Design review of a minibinder against a bacterial SnoaL-like enzyme

The binder covers a surface made of one helix, neighbouring loops and a few strand residues, where charged side chains lie beside hydrophobic ones. The target is a putative SnoaL-like aldol condensation-catalyzing enzyme, and the binder is a 90-residue miniprotein. Every structure and every shift in binding here comes from computation, not measurement.

Target sequence: MSTVSTGSTASDARLEANKRTVLAFYQAAINEKDHHAAAKLLGDTYIQHNPRIADGLEGFREFVETLRVDFPDLRCEVRRIFAEGDHVIAHVHGVRVPGGPVTAIVDIFRLEGGRIAEHWDVMQQVPDEARNRNGMF

Starting binder sequence: SKEALQELIELAKKLIELIESGEKTPEEVVRILVRILNKKPSLKANQAPFYNFVYKYAPGGQGGDSPEDREDAIELLREAIEKLEEMKKQ

Here is the predicted structure of the unmutated complex.
Amino acid sequence: MSTVSTGSTASDARLEANKRTVLAFYQAAINEKDHHAAAKLLGDTYIQHNPRIADGLEGFREFVETLRVDFPDLRCEVRRIFAEGDHVIAHVHGVRVPGGPVTAIVDIFRLEGGRIAEHWDVMQQVPDEARNRNGMF
Amino acid sequence: SKEALQELIELAKKLIELIESGEKTPEEVVRILVRILNKKPSLKANQAPFYNFVYKYAPGGQGGDSPEDREDAIELLREAIEKLEEMKKQ
């Protein structure tokens, strides 16, 4: 009994490290739009499941450059983040322009060796009307 | 200004033509639109009517290039024109 650890086990430490990597990824790729910095957080391969983004590391580079050139004001804020096994799930508040529509995003990442290897998402624009007053975040 | 709003209406009509003719996909049209807006502050200040179109058809978005997507993209641009016309009247 007295050896009960309140600190991280190897599994807990890995889950926390994976969450930190995903948070750093959002900052580098999305908020700073720096594909060089963001690529350091990716593995040797990167599998993209968003049908509007090209696959692989080159597809990632192209996407980040599109954000930098065409959507320089796009920002995101991670509202909730969870890790289980080798996956991280993030609930994200995104805007393309200040004062414009808010996008609610759920991203799923798979990490391998502490680096991001695979990405899925679903998203919707927060609607103008709602049946409750709780918001989507 | 009314001049900026009229410019946006004319732009939206041209963007519709590009989709209707098959010359450009909805995503390509979004990219044309945002590049113009990023270069012209007076137009960018009045961009709100285009938010739904841009949201759906921007790179990484949910819209595609099926015949149904092309019809949907055109309708979103027509809605933007309606909103721009209303803004001109005020």

1. The starting binder serves as the working design, and the edit is alanine 58 to lysine, at a loop position resting on target Phe71. The predicted outcome for binding is a steep decline. No reliable bound arrangement emerges, perhaps because a long, charged side chain cannot fit where a methyl group sat.

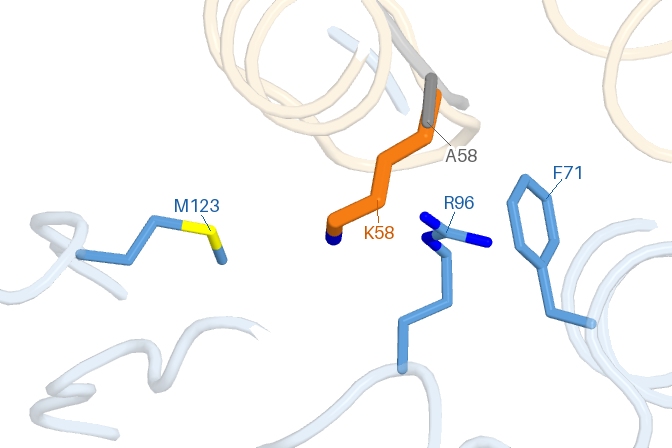
Binder alanine 58 (gray) to lysine (orange), with target Phe71, Arg96 and Met123 in blue. Only one of the repeated predictions is pictured each time, with dashes for its possible hydrogen bonds; a bond that most other predictions lack is treated as absent in the text.

2. Valine 30 to arginine changes a second-helix residue that only grazes target Phe71. With it in place, the binder is predicted to far outperform the working design. Arg30 forms a salt bridge with target Asp70 and lies against Phe71, so its charged tip and hydrocarbon stem seem to suit these neighbours. Binder Tyr55 also shifts from target Thr103 and Gln125 toward Arg96 and Val97. The edit is kept.

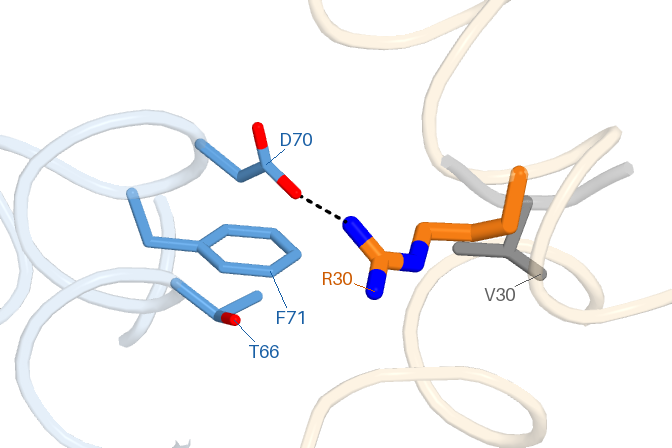
Valine 30 to arginine, with target Thr66, Asp70 and Phe71.

3. Arginine 31 to tryptophan comes with arginine 35 to leucine. Binder Arg31 brushes target Thr66 and Asp70, while Arg35 makes a salt bridge with that aspartate. The computed verdict is a large loss. The binder cannot be placed with confidence; removing two positive charges near an acid may be responsible.

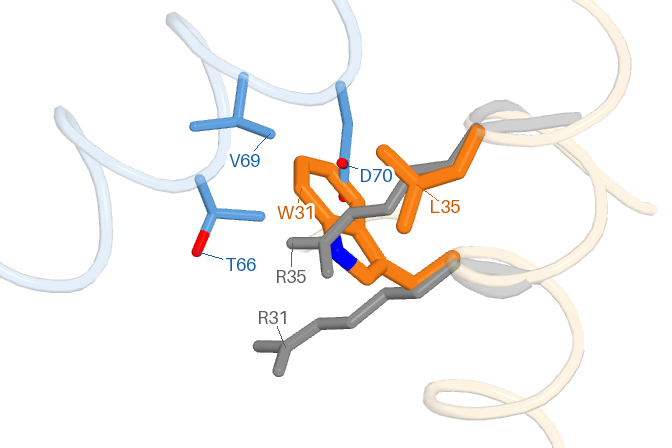
Arginine 31 to tryptophan and arginine 35 to leucine, overlaid on the earlier pose beside target Thr66, Val69 and Asp70.

4. This variant combines arginine 31 to asparagine, at the edge of target Thr66 and Asp70, with alanine 58 to tyrosine, against target Phe71 and Arg96. Introducing them sharply lowers predicted affinity. No dependable complex results. Crowding at binder position 58 is plausible, though either edit could contribute.

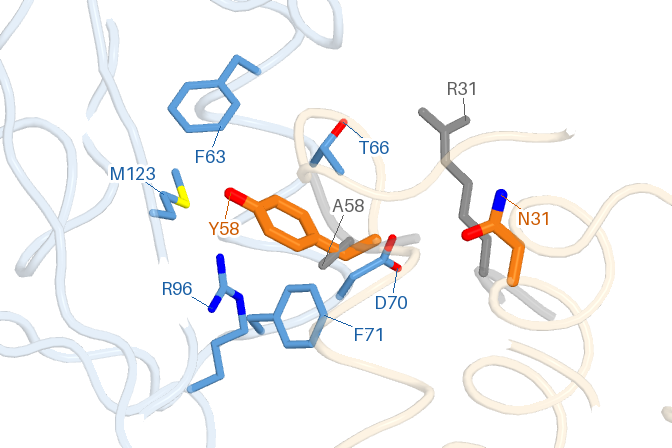
Arginine 31 to asparagine and alanine 58 to tyrosine, near target Thr66, Asp70, Phe71 and Arg96.

5. Tyrosine 55 to glutamine accompanies alanine 58 to arginine. The tyrosine, on the third helix, hydrogen bonds to the target backbone at Arg96, Val97 and Pro101; the alanine meets target Phe71 and Arg96. Together the edits leave modelled affinity severely compromised. The binding mode becomes uncertain, possibly because the new arginine is too large and repels target Arg96.

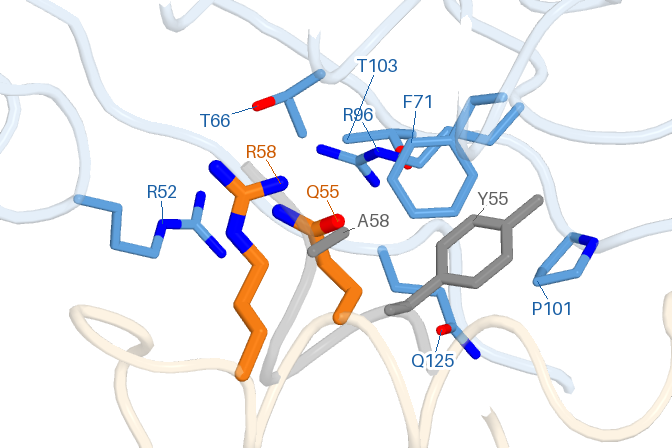
Tyrosine 55 to glutamine and alanine 58 to arginine, near target Phe71, Arg96, Pro101 and Gln125.

6. Valine 34 to phenylalanine alters a contact with target Asp70 and Phe71, and glycine 60 to tyrosine alters a loop residue whose backbone hydrogen bonds to target Asn50. In the model, the pair appears to impair binding greatly. No convincing pose remains, suggesting that at least one added ring lacks room.

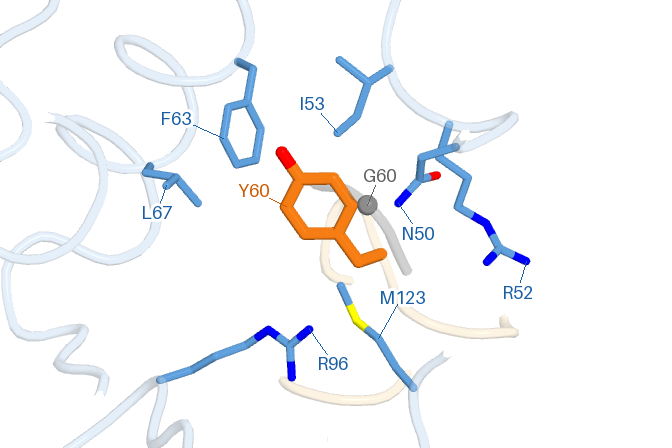
Glycine 60 to tyrosine, near target Asn50, Ile53, Phe63 and Met123.

7. The edits are arginine 35 to histidine and asparagine 52 to leucine, replacing a salt-bridge partner of target Asp70 and a hydrogen-bond partner of target Gln125. The expected result is a large decline in binding. His35 holds no lasting contact, Leu52 merely skims the glutamine, and binder Val34 and Pro59 lose their packing on target Phe71 and Leu67, respectively. The missing polar interactions probably loosen the fit.

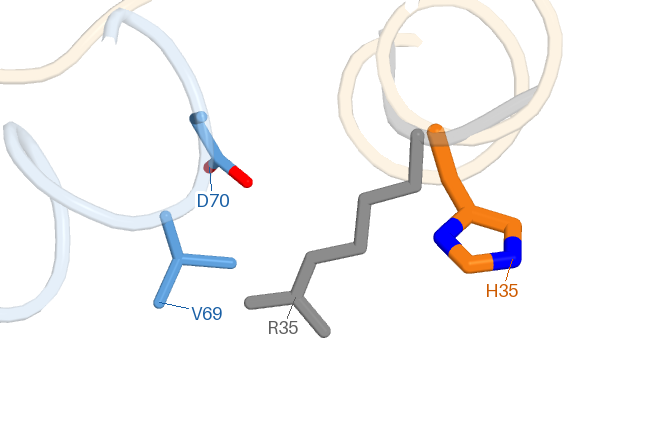
Arginine 35 to histidine, with target Val69 and Asp70.

8. Valine 29 to alanine trims a second-helix residue that makes no stable contact with the target. With this edit, the binder outperforms the working design in the prediction. Ala29 makes no stable contact either, so the contacts do not explain the gain. The edit is carried forward.

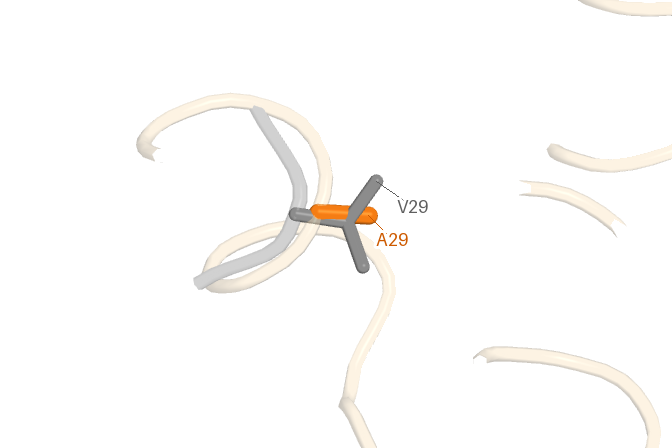
Valine 29 to alanine, with no target residue close enough to draw.

9. Arginine 31 to leucine is paired with lysine 44 to aspartate. The arginine now forms a salt bridge with target Asp70, and the lysine lightly touches target Asp73. The predicted verdict is a heavy loss. The complex is no longer well defined, plausibly because the binder becomes more negative opposite an acidic patch.

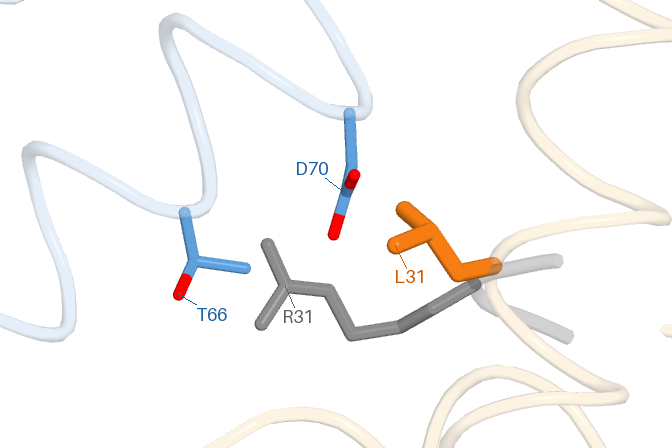
Arginine 31 to leucine, with target Thr66 and Asp70.

10. Asparagine 52 to proline comes with proline 59 to leucine. The asparagine hydrogen bonds to target Gln125, and the original proline nestles among target Phe63, Thr66, Leu67 and Phe71. Introducing both greatly lowers computed affinity. Pro52 has no persistent partner, Leu59 meets target Arg52, Phe63 and Arg96, and binder Gly60 loses its bond to target Asn50. The loop probably changes shape, and the new proline may strain its helix.

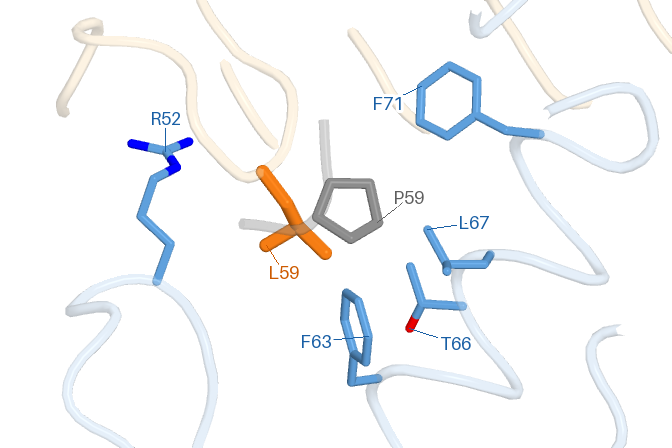
Proline 59 to leucine, with target Arg52, Phe63, Thr66, Leu67 and Phe71.

11. Arginine 30 to valine restores the starting residue at a position engaging target Asp70 and Phe71. The reversal gives a predicted affinity that is badly compromised. Val30 scarcely reaches the ring, the salt bridge disappears, and binder Tyr55 swings back toward target Thr103 and Gln125. This supports the value of arginine here, even with Ala29 present.

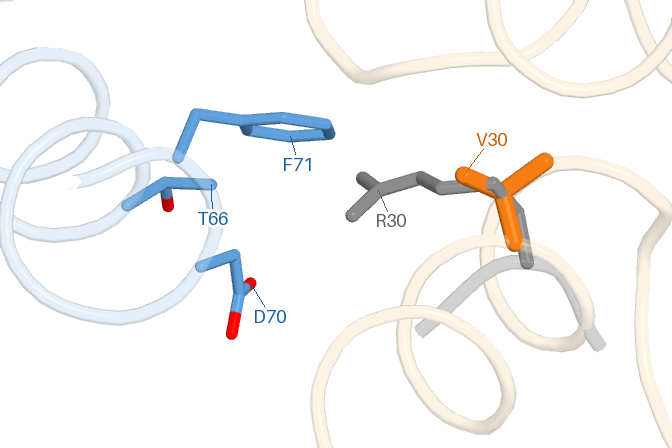
Arginine 30 to valine, with target Thr66, Asp70 and Phe71.

12. Tyrosine 55 to asparagine joins glycine 61 to alanine. The tyrosine bonds to the target backbone at Arg96, Val97 and Pro101, while the glycine grazes target Arg52. The pair appears to improve modelled binding. Asn55 hydrogen bonds to and rests against target Gln125, Ala61 makes only glancing contacts, and the backbone of binder Gln62 gains a bond to target Arg52. These new bonds may outweigh those lost, though neither edit can be credited alone. Both enter the working design.

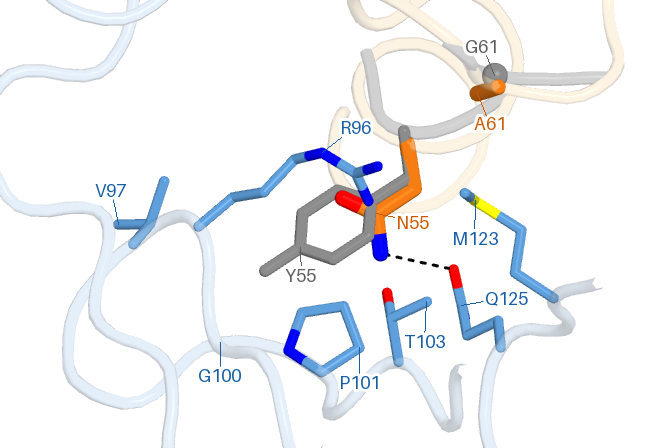
Tyrosine 55 to asparagine and glycine 61 to alanine, near target Arg96, Pro101, Met123 and Gln125.

13. The edits are arginine 30 to asparagine and asparagine 38 to tyrosine. The arginine engages target Asp70 and Phe71, and binder Asn38 bonds to that aspartate's backbone. The predicted outcome is a decline. Tyr38 leans on target Pro72 and hydrogen bonds to Asp73, but this seemingly fails to offset Asn30, which lacks the salt bridge and hardly reaches the ring.

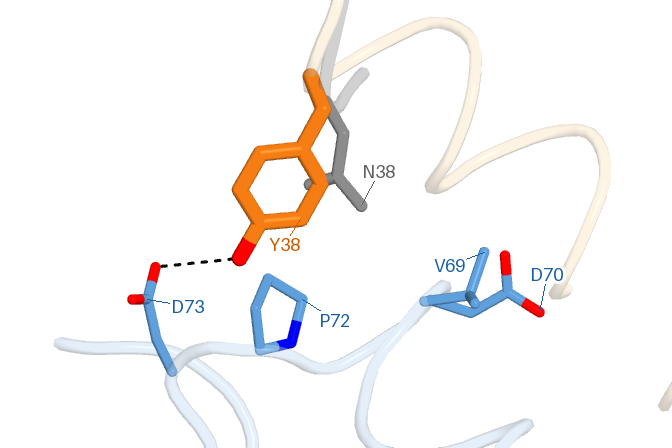
Asparagine 38 to tyrosine, with target Val69, Asp70, Pro72 and Asp73.

14. Valine 34 to glutamate accompanies alanine 61 to methionine. The valine sits on target Asp70 and Phe71; the alanine brushes target Arg52, Arg96 and Met123. With both in place, the binder is expected to fall far short of the working design. Glu34 keeps the same neighbours and Met61 presses against target Arg96 and Met123, but binder Gln62 loses its bond to target Arg52. Placing one acid beside another is a likely cost.

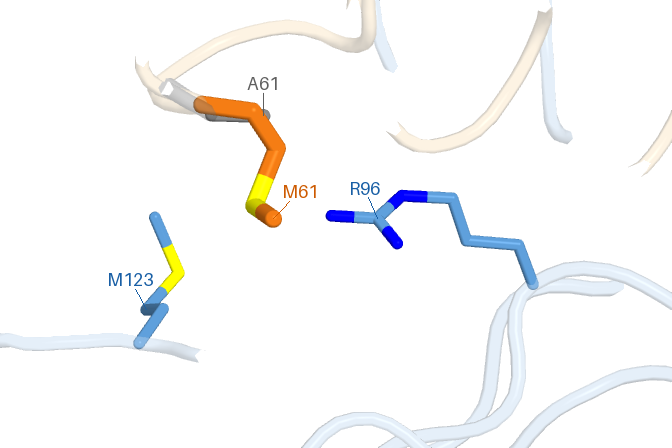
Alanine 61 to methionine, with target Arg96 and Met123.

15. Alanine 58 to aspartate changes the methyl group facing target Phe71 and Arg96. The computed verdict is a large loss, with no trustworthy placement of the binder. Since lysine alone also fares badly here, the site probably tolerates little extra size or charge of either sign.

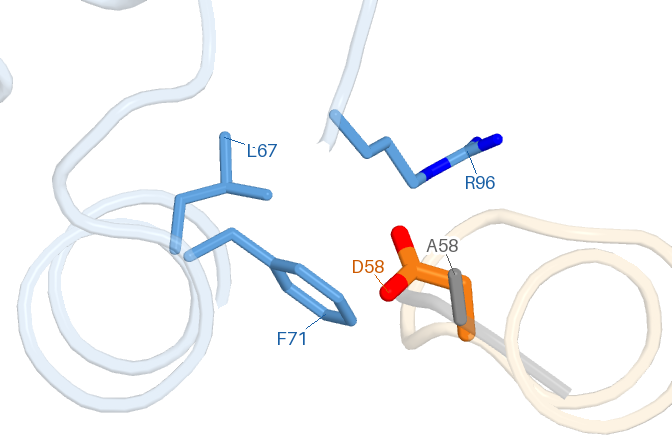
Alanine 58 to aspartate, overlaid on the earlier pose beside target Leu67, Phe71 and Arg96.

16. Glycine 60 to aspartate adds a side chain where the backbone bonds to target Asn50. Introducing it keeps predicted affinity about the same. Asp60 retains that bond, contacts target Ile53, Phe63 and Met123, and forms a salt bridge with target Arg96, while binder Pro59 leaves target Leu67. The cost of burying a charge may cancel the gains. The edit is not kept.

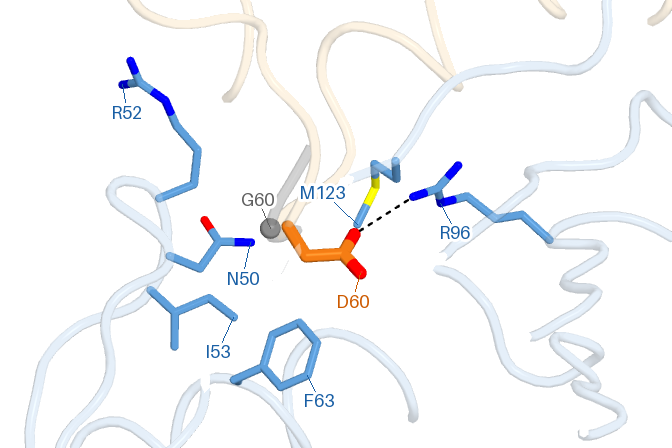
Glycine 60 to aspartate, near target Asn50, Ile53, Phe63, Arg96 and Met123.

The best design is variant 12, which carries valine 29 to alanine, valine 30 to arginine, tyrosine 55 to asparagine and glycine 61 to alanine. It is predicted to bind far better than the start, through a confidently modelled interface.

Final binder sequence: SKEALQELIELAKKLIELIESGEKTPEEARRILVRILNKKPSLKANQAPFYNFVNKYAPGAQGGDSPEDREDAIELLREAIEKLEEMKKQ

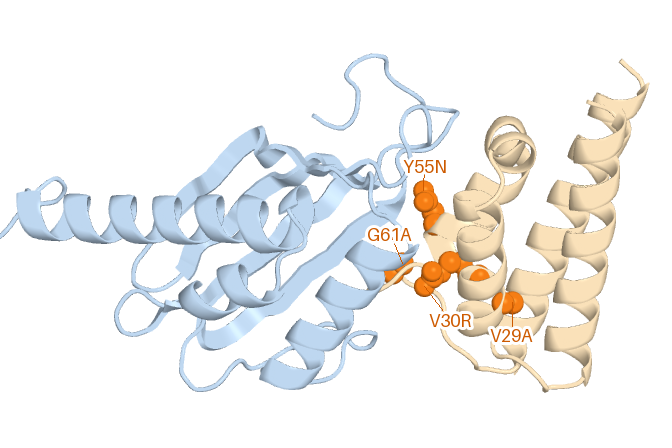
The final complex, with the target pale blue, the binder pale orange and side chains that differ from the start as orange spheres.

The predictions favor a binder that surrounds target Asp70 with positive charge and covers Phe71. Binder Arg30 does both and has the clearest support. Binder Arg31 and Arg35 add salt bridges, Val34 adds compact packing and Asn38 bonds to the target backbone, although these four are changed only in paired edits. In the binder's loop, the models favor a small alanine at 58 and proline at 59 against the target helix, with backbone bonds from positions 60 and 62 to target Asn50 and Arg52. On the third helix, short polar Asn52 and Asn55 meet target Gln125, while binder Tyr51 covers target Val97, Gly100 and Pro101.

The predictions argue against bulk or charge at binder position 58 and against losing Arg30. Less directly, they disfavor removing the neighbouring arginines or putting an acid or a ring at 34. Extra contacts alone, as with binder Asp60, do not ensure better predicted binding.